Scientist: The starting design is an antibody Fv against an N-acetyltransferase from Actinomycetes.

Target: MNVQKNDDRGSYDAVVDGQVVGMIVYHRPRGDHRITLTHTIVDPAYRGRGIAARLVRHALDDIREQHLTVTNYCTFVADYIADHPEYRQLIDHRFPGHATVPDRPPREHPDDDARAVPDRG

Starting design: VH: EVQLVQSGAEVKKPGASVKVSCKASGYTFIFSPIHWVRQAPGQGLEWIGGIDIYEDETKYRQKFQGRVTMTADTSTSTVYMELSSLRSEDTAVYYCARGPGFDFYTIGGLDIAVWGQGTLVTVSS VL: DVQVTQSPSSLSASVGDRVTITCRSSQSLEDIEGNNYLSWYLHKPGKAPQLLIYEASYRASGVPDRFSGSGSGTDFTLTISSLQPEDFATYYCMQFYSTSPTFGQGTKVEIK

Structure prediction before any mutation:
């Protein structure tokens, strides 16, 4: 598995055998020091291979290397950071996001690599 | 290269149905919604609806509710829009377009930036 | 429903002119982080619409510098700093703050 950043989509893509099988969706206006993560998703056919965890680790490491802060709306990323607190320092203190609030019912079963519906205000 | 290729022009009588196809390539099909937009002669652009393929969720503009059905076939990476009970005012060019984010709700890198070539549907007696 | 209204409906201009088109929304398109969910499109008959500006002010890839977008909340502007022959077209704003996108009625830019 190889992780590639796709700036045209705004995602970190997991690629297996030349095919994108998972992604973390992000939003970063040009020149902004803050990146917003909205979704982590894996093709159901590739579920159960740890792809989402590898995606999140790769993305958070890249974000840290670029000296960016994170606004997080993705429940999977929130759960990952809870288990890996070394990434907590990346969360933007002005705009942390809302994914750490566990009151949103899932639209899909909980063992899919998690996905959130962003609040558009 | 991301592409959306639509089926050819259609001529229909009032009361009939039309089914337009939109074949996607160059990206993972289930990871982007497909929207449908039309333009009638002398009119502006009008959003009809969209399909979130991953969730198998559809949204339709109220004026089309009950007359439009959008479906997807993941084995062929193709979305279909079927419009029933056709009227002369349904004469338009119909476009499919790839949505800006992962689902209907996501702000993404680009908006609706990838469009099909359009399909002319003519409804006449 | 979120409605967007463009002004003017049409205009006549010469090559080299500065053109300004406005888009007004029935409600704010700005989220709590300051993102504005408004896009501008160029559309010519027989061609697919072309994205010019996303999120109110960012040029899409390959769009010339003469196109710029501005505004926030309810009031937005597309500016063409020096009109070129290929810019005679119809321009649309579109909101996607809601999950049901809405287009403005369009502004036709014609050669004088």
């Amino acid at each position: 598995m190889n992780v590639q950043k796709n700036d045209d989509r705004g995602s970190y893509d997991a690629v297996v055998d030349g095919q994108v099988v998972g992604m973390i969706v992000y939003h970063r206006p040009r020149g902004d020091h803050r990146i917003t993560l909205t979704h982590t998703i894996v093709d159901p056919a590739y579920r159960g291979r740890g792809i989402a965890a590898r995606l999140v680790r790769h993305a958070l490491d890249d974000i840290r290397e670029q000296h960016l802060t994170v606004t997080n709306y993705c429940t999977f990323v929130a759960d990952y950071i809870a288990d890996h607190p070394e990434y907590r320092q990346l969360i933007d203190h002005r705009f942390p996001g809302h994914a750490t609030v566990p009151d949103r019912p899932p639209r899909e079963h909980p063992d899919d690599d998690a996905r959130a519906v962003p609040d558009r205000g | 290269e991301v592409q959306l290729v639509q089926s050819g022009a259609e001529v229909k009588k009032p009361g009939a149905s039309v089914k337009v196809s939109c074949k996607a390539s160059g990206y993972t099909f289930i990871f982007s919604p497909i929207h449908w937009v039309r333009q009638a002669p002398g009119q502006g652009l009008e959003w009809i609806g969209g399909i979130d393929i991953y969730e198998d969720e559809t949204k339709y503009r109220q004026k089309f509710q009950g007359r439009v059905t959008m479906t997807a076939d993941t084995s062929t990476s193709t979305v279909y829009m079927e419009l029933s009970s056709l009227r002369s005012e349904d004469t338009a060019v119909y476009y499919c377009a790839r949505g800006p984010g992962f689902d209907f709700y996501t702000i993404g890198g680009l908006d609706i930036a990838v469009w099909g070539q359009g399909t002319l549907v003519t409804v006449s007696s | 429903d979120v409605q967007v209204t463009q002004s003017p409906s049409s205009l006549s201009a010469s090559v080299g002119d500065r053109v300004t088109i406005t888009c007004r929304s029935s409600q704010s398109l700005e989220d709590i982080e300051g993102n504005n969910y408004l896009s501008w499109y160029l559309h010519k008959p027989g061609k697919a619409p072309q994205l010019l500006i996303y999120e109110a002010s960012y040029r899409a890839s390959g769009v010339p510098d003469r196109f710029s977008g501005s505004g926030s909340g309810t009031d937005f502007t597309l500016t063409i700093s020096s009109l070129q022959p290929e810019d005679f077209a119809t321009y649309y704003c579109m909101q996607f703050y809601s999950t049901s996108p809405t287009f403005g009625q369009g502004t036709k830019v014609e050669i004088k």

How does it sit?

Colleague: Every structure here, like every gain, loss or tie, is a computational estimate rather than a measurement. H: and L: mark the antibody's heavy and light chains, each numbered sequentially; unprefixed residues are the target's.

H:Phe31 lies against strand residues Val20 to Met23 and Ile41, while H:Phe102 covers Val25, His39 and Ile41. In the light chain, L:Glu33 forms a salt bridge with Arg34, and L:Glu55 hydrogen-bonds to His27.

Scientist: What verdict would you give H:threonine 106 to tyrosine with H:isoleucine 107 to aspartate?

Colleague: Unfavourable; predicted binding goes down. H:Thr106 hydrogen-bonds to His39 and H:Ile107 rests against His27, but the variant cannot be placed reliably. Extra bulk or a charge replacing a nonpolar contact could be responsible. The start remains the working design.

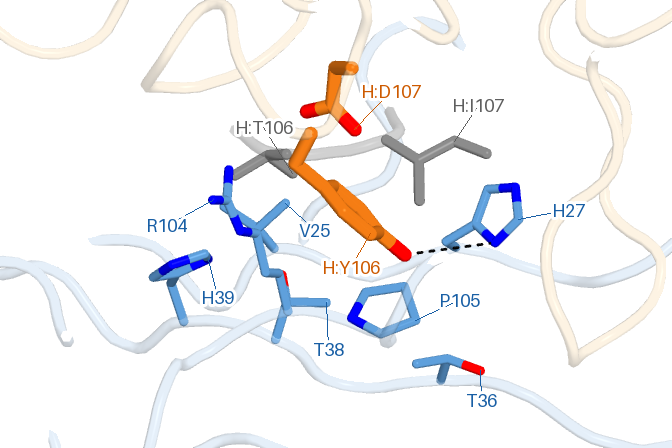
H:threonine 106 to tyrosine and H:isoleucine 107 to aspartate near His27 and His39, with old side chains gray, new ones orange and target residues blue. Throughout, dashed lines are the polar contacts of just the one model drawn; the text counts only contacts that most of the models share.

Scientist: Is H:glutamate 55 to serine with L:tyrosine 97 to glycine worth synthesizing for tighter binding?

Colleague: No, it is predicted to bind worse. The swaps remove side chains that form a salt bridge with Arg115 and lean on Arg120, respectively. Either loss might matter, and the new arrangement is uncertain.

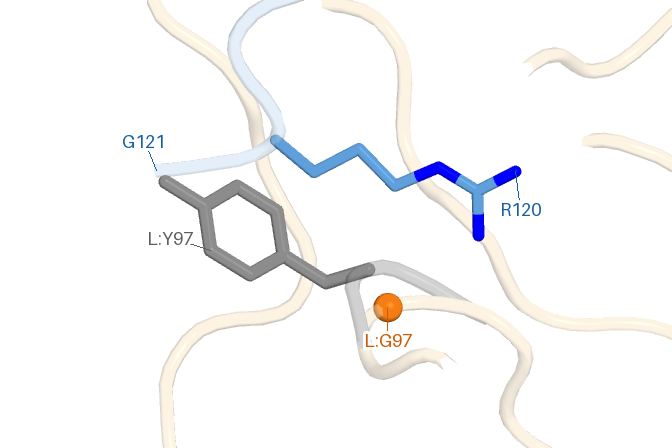
L:tyrosine 97 to glycine, with Arg120 and Gly121.

Scientist: Is H:tyrosine 54 to methionine with H:isoleucine 107 to aspartate going to bind worse?

Colleague: Yes, far worse in the prediction, with no dependable pose. H:Tyr54 touches Ile41 and Pro44 and hydrogen-bonds to the Val42 backbone, and methionine has neither its ring nor its hydroxyl. H:Asp107 again has a partner swap, so its share is unknown.

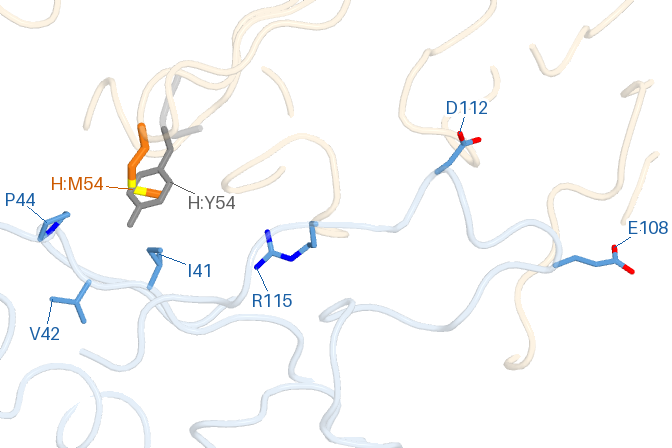
H:tyrosine 54 to methionine, with Ile41, Val42 and Pro44.

Scientist: What is your verdict on H:glycine 101 to proline?

Colleague: Favourable; computed binding goes up. Glycine makes no lasting contact, whereas proline settles against Arg9 and Val25 as the antibody shifts. Its ring probably supplies packing surface and may stiffen the loop. This becomes the working design.

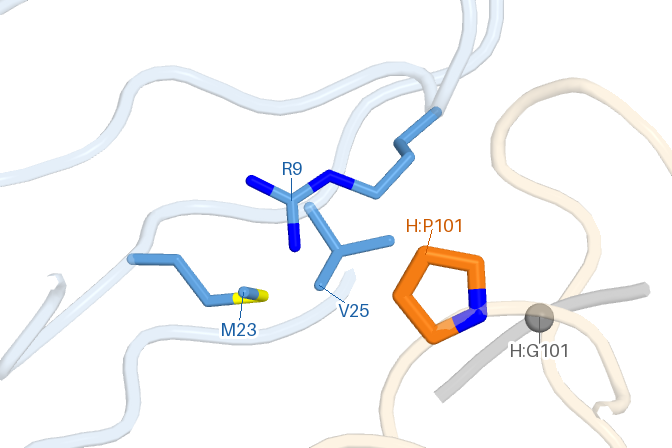
H:glycine 101 to proline, with Arg9, Met23 and Val25.

Scientist: Is H:phenylalanine 31 to leucine with L:tyrosine 58 to methionine worth making?

Colleague: No, expect much weaker binding. H:Phe31 spans Val20 to Met23 and Ile41 to Asp43, while L:Tyr58 now lies against Pro29 and Arg30 and hydrogen-bonds to their backbone. Leucine may be too small for that broad patch, but the variant's pose is unresolved and the swaps cannot be separated.

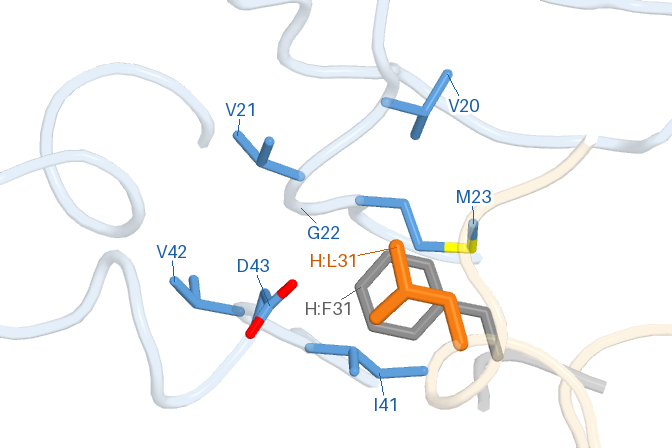
H:phenylalanine 31 to leucine, with Val20 to Met23 and Ile41 to Asp43.

Scientist: Will H:tyrosine 54 to arginine with H:phenylalanine 102 to threonine bind worse?

Colleague: Yes, the predicted loss is large. In the working design, H:Tyr54 hydrogen-bonds to Arg47 and the Val42 backbone, and H:Phe102 covers His39 and Ile41. Arginine might repel Arg47 and threonine offers less surface, though no trustworthy pose supports either explanation.

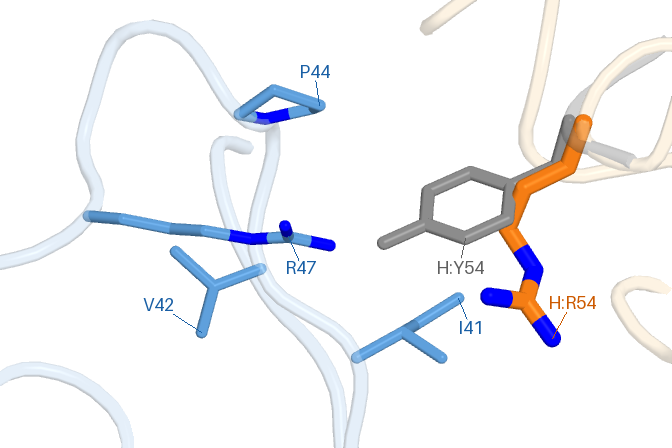
H:tyrosine 54 to arginine, laid onto the earlier design's pose, with Ile41, Val42, Pro44 and Arg47.

Scientist: How would you judge L:tyrosine 58 to aspartate?

Colleague: Neutral; modelled binding is about flat. The pose moves, and tyrosine's packing and backbone hydrogen bonds at Pro29 and Arg30 give way to a salt bridge with Arg30. The trade appears even, and the working design keeps tyrosine.

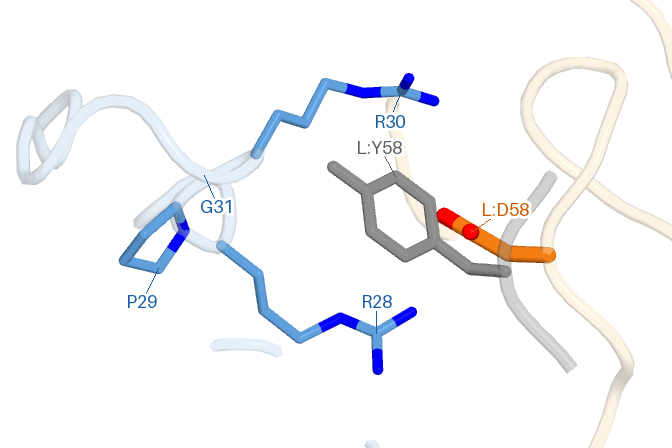
L:tyrosine 58 to aspartate, with Pro29 and Arg30.

Scientist: Is H:isoleucine 30 to threonine with L:tyrosine 58 to aspartate worth synthesizing?

Colleague: No, predicted binding falls. H:Ile30 rests against Asp43, but threonine holds no contact. In the shifted pose L:Asp58 only grazes Pro29 and Arg30, although H:Pro101 gains Met23. Since the aspartate alone is neutral, losing isoleucine's larger nonpolar side chain is the likely cost.

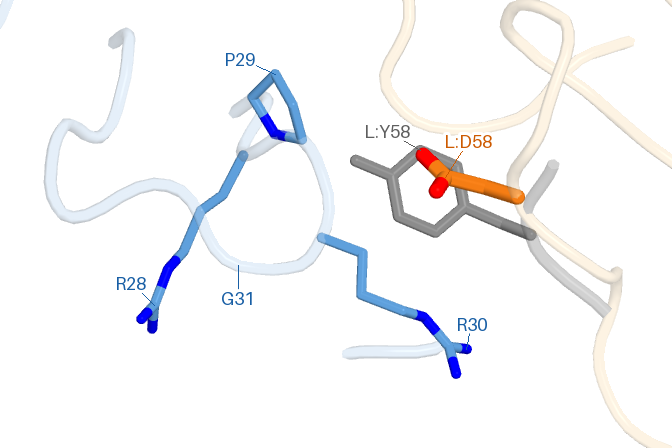
L:tyrosine 58 to aspartate in the paired variant, with Arg28 to Gly31.

Scientist: Is H:threonine 28 to glutamate going to bind worse?

Colleague: Yes, far worse by the computed estimate. H:Thr28 hydrogen-bonds to the backbone of Val20, in a strand. Glutamate is longer, charged and lacks the hydroxyl donor, so it plausibly loses that bond, though where this variant sits is unclear.

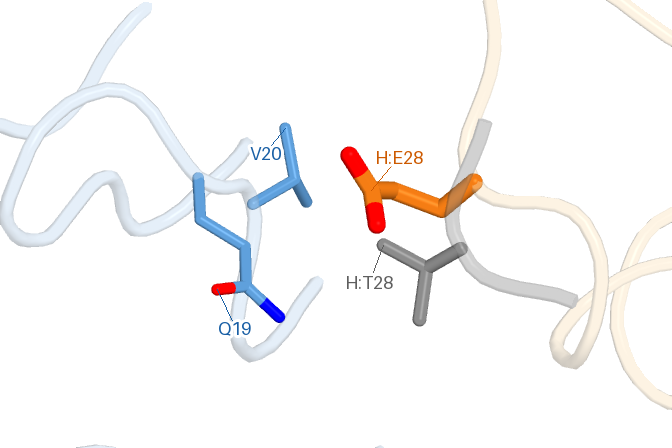
H:threonine 28 to glutamate, with Gln19 and Val20.

Scientist: What verdict would you give H:tyrosine 54 to tryptophan with L:serine 57 to arginine?

Colleague: Unfavourable; predicted binding drops. Tryptophan lies against Ile41 and Pro44 but loses the hydrogen bonds to Val42 and Arg47, and H:Ile30 leaves Asp43 as the pose changes. Neither residue at L:57 engages the target steadily. That suggests tyrosine's hydroxyl matters, without clearing the arginine.

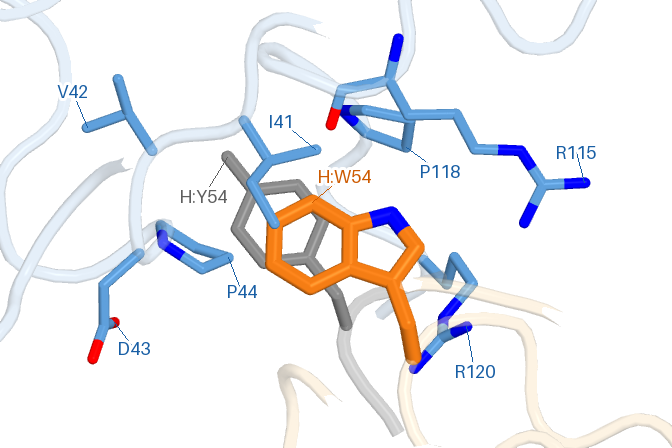
H:tyrosine 54 to tryptophan, with Ile41 to Pro44.

Scientist: Is L:serine 28 to glycine worth making for tighter binding?

Colleague: Probably not; computed binding looks unchanged. Neither residue keeps hold of the target. Elsewhere H:Tyr54 gains packing against Pro44 while L:Tyr58 loses it against Pro29. The swap is not carried forward.

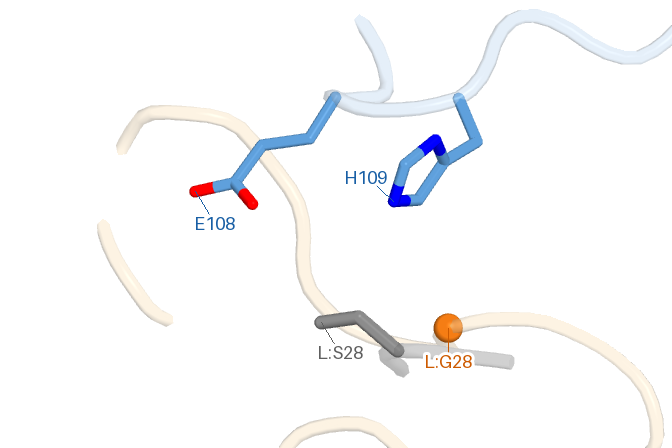
L:serine 28 to glycine, with Glu108 and His109.

Scientist: Will H:phenylalanine 102 to glycine with H:aspartate 111 to lysine bind worse?

Colleague: No, it is predicted to bind better, and both swaps join the working design. Glycine gives up most of the contact with His39 and Ile41, but lysine hydrogen-bonds to the Asp8 backbone, where aspartate has no steady partner. The antibody repositions: H:Ile30 gains Pro44, H:Pro101 gains Met23, and H:Arg98 moves away from the like-charged Arg9. These gains may outweigh the lost ring, but neither swap can be credited alone.

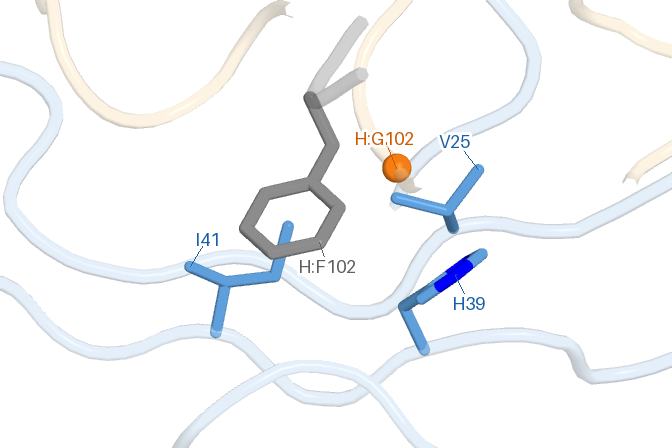
H:phenylalanine 102 to glycine, with Val25, His39 and Ile41.

Scientist: What is your verdict on L:glutamate 55 to tyrosine?

Colleague: Strongly unfavourable; modelled binding falls sharply. Glutamate sits against His27 and hydrogen-bonds to it, while tyrosine scarcely reaches it in an altered pose. The histidine seems better served by a carboxylate than by a bulky ring.

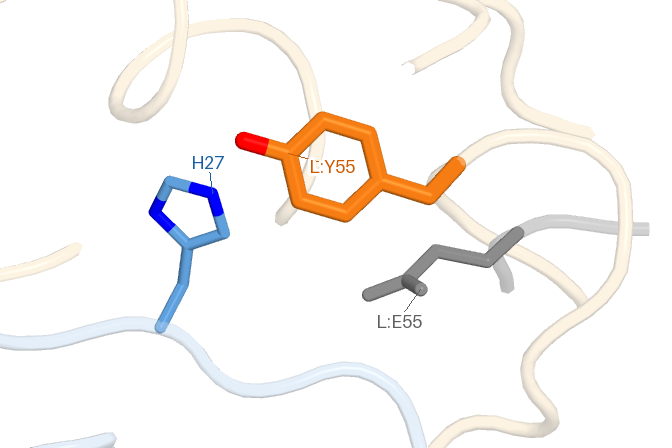
L:glutamate 55 to tyrosine, with His27.

Scientist: Is H:serine 32 to phenylalanine with L:tyrosine 58 to aspartate worth synthesizing?

Colleague: Yes, likely so; the predicted gain is large, and both swaps enter the working design. H:Ser32 by now has no stable contact, whereas phenylalanine presses against Arg9 and Met23. L:58 trades packing against Pro29 for Arg30, and the shift brings H:Arg98 near Arg9 again. An aromatic ring suits methionine and arginine's flat face, making it the likelier contributor, although the aspartate's neutral result comes from an earlier design.

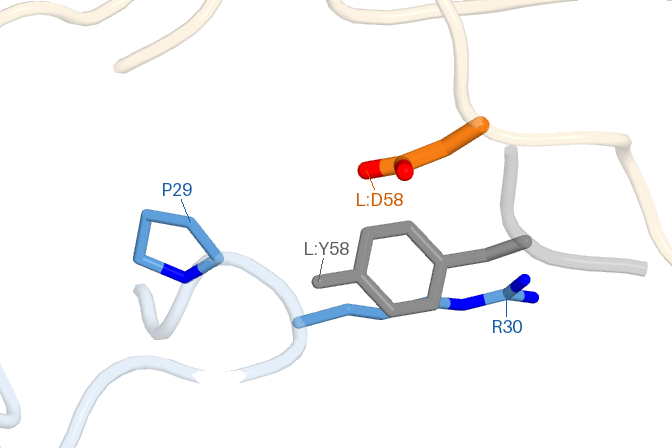
L:tyrosine 58 to aspartate, with Pro29 and Arg30.

Scientist: Is L:tyrosine 97 to lysine going to bind worse?

Colleague: No, about equally in the prediction. Tyrosine's starting contact with Arg120 is already gone, and lysine finds no regular partner despite a change of pose. The working design keeps tyrosine.

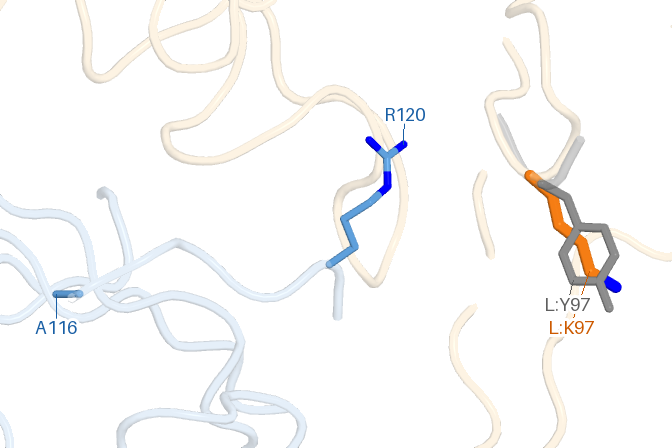
L:tyrosine 97 to lysine, with Ala116 and Arg120.

Scientist: Which design comes out best?

Colleague: The one carrying H:Phe32, H:Pro101, H:Gly102, H:Lys111 and L:Asp58. It is predicted to bind far better than the start, with a confidently modelled interface.

Final design: VH: EVQLVQSGAEVKKPGASVKVSCKASGYTFIFFPIHWVRQAPGQGLEWIGGIDIYEDETKYRQKFQGRVTMTADTSTSTVYMELSSLRSEDTAVYYCARGPPGDFYTIGGLKIAVWGQGTLVTVSS VL: DVQVTQSPSSLSASVGDRVTITCRSSQSLEDIEGNNYLSWYLHKPGKAPQLLIYEASDRASGVPDRFSGSGSGTDFTLTISSLQPEDFATYYCMQFYSTSPTFGQGTKVEIK

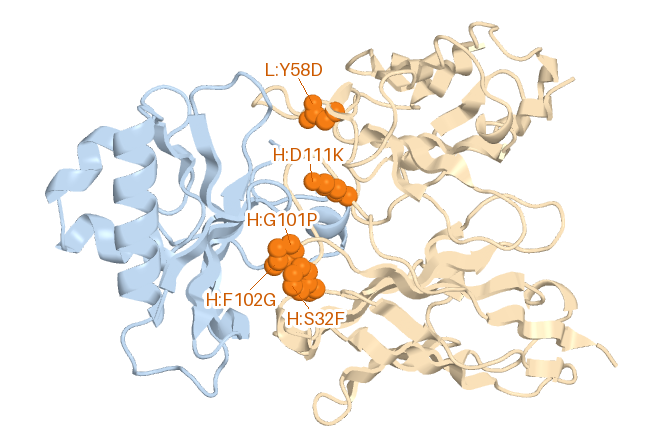
The final complex, with the target pale blue, the antibody pale orange and side chains that differ from the start as orange spheres.

Scientist: So what does this target want from a binder?

Colleague: The predictions favour rings and nonpolar side chains over its strands and nearby loops: H:Phe31 across Val20 to Met23 and Ile41, H:Phe32 and H:Pro101 against Arg9 and Met23, H:Ile30 on Asp43 and Pro44, and H:Ile107 on His27 and Thr38.

Around these, they favour hydroxyls at H:Thr28 and H:Tyr54 for the Val20 and Val42 backbones, a carboxylate at L:Glu55 for His27, and H:Lys111 reaching Asp8, in combination with H:Gly102. H:Asp103 pairs with His39 and L:Glu33 with Arg34, though no variant tests them. L:58 accepts tyrosine or aspartate, and L:28 and L:97 each tolerate a swap when out of contact.

They argue against glutamate at H:28 and tyrosine at L:55. Replacing H:Ile30, H:Phe31, H:Tyr54 or H:Ile107 also looks costly, though that evidence comes from paired swaps.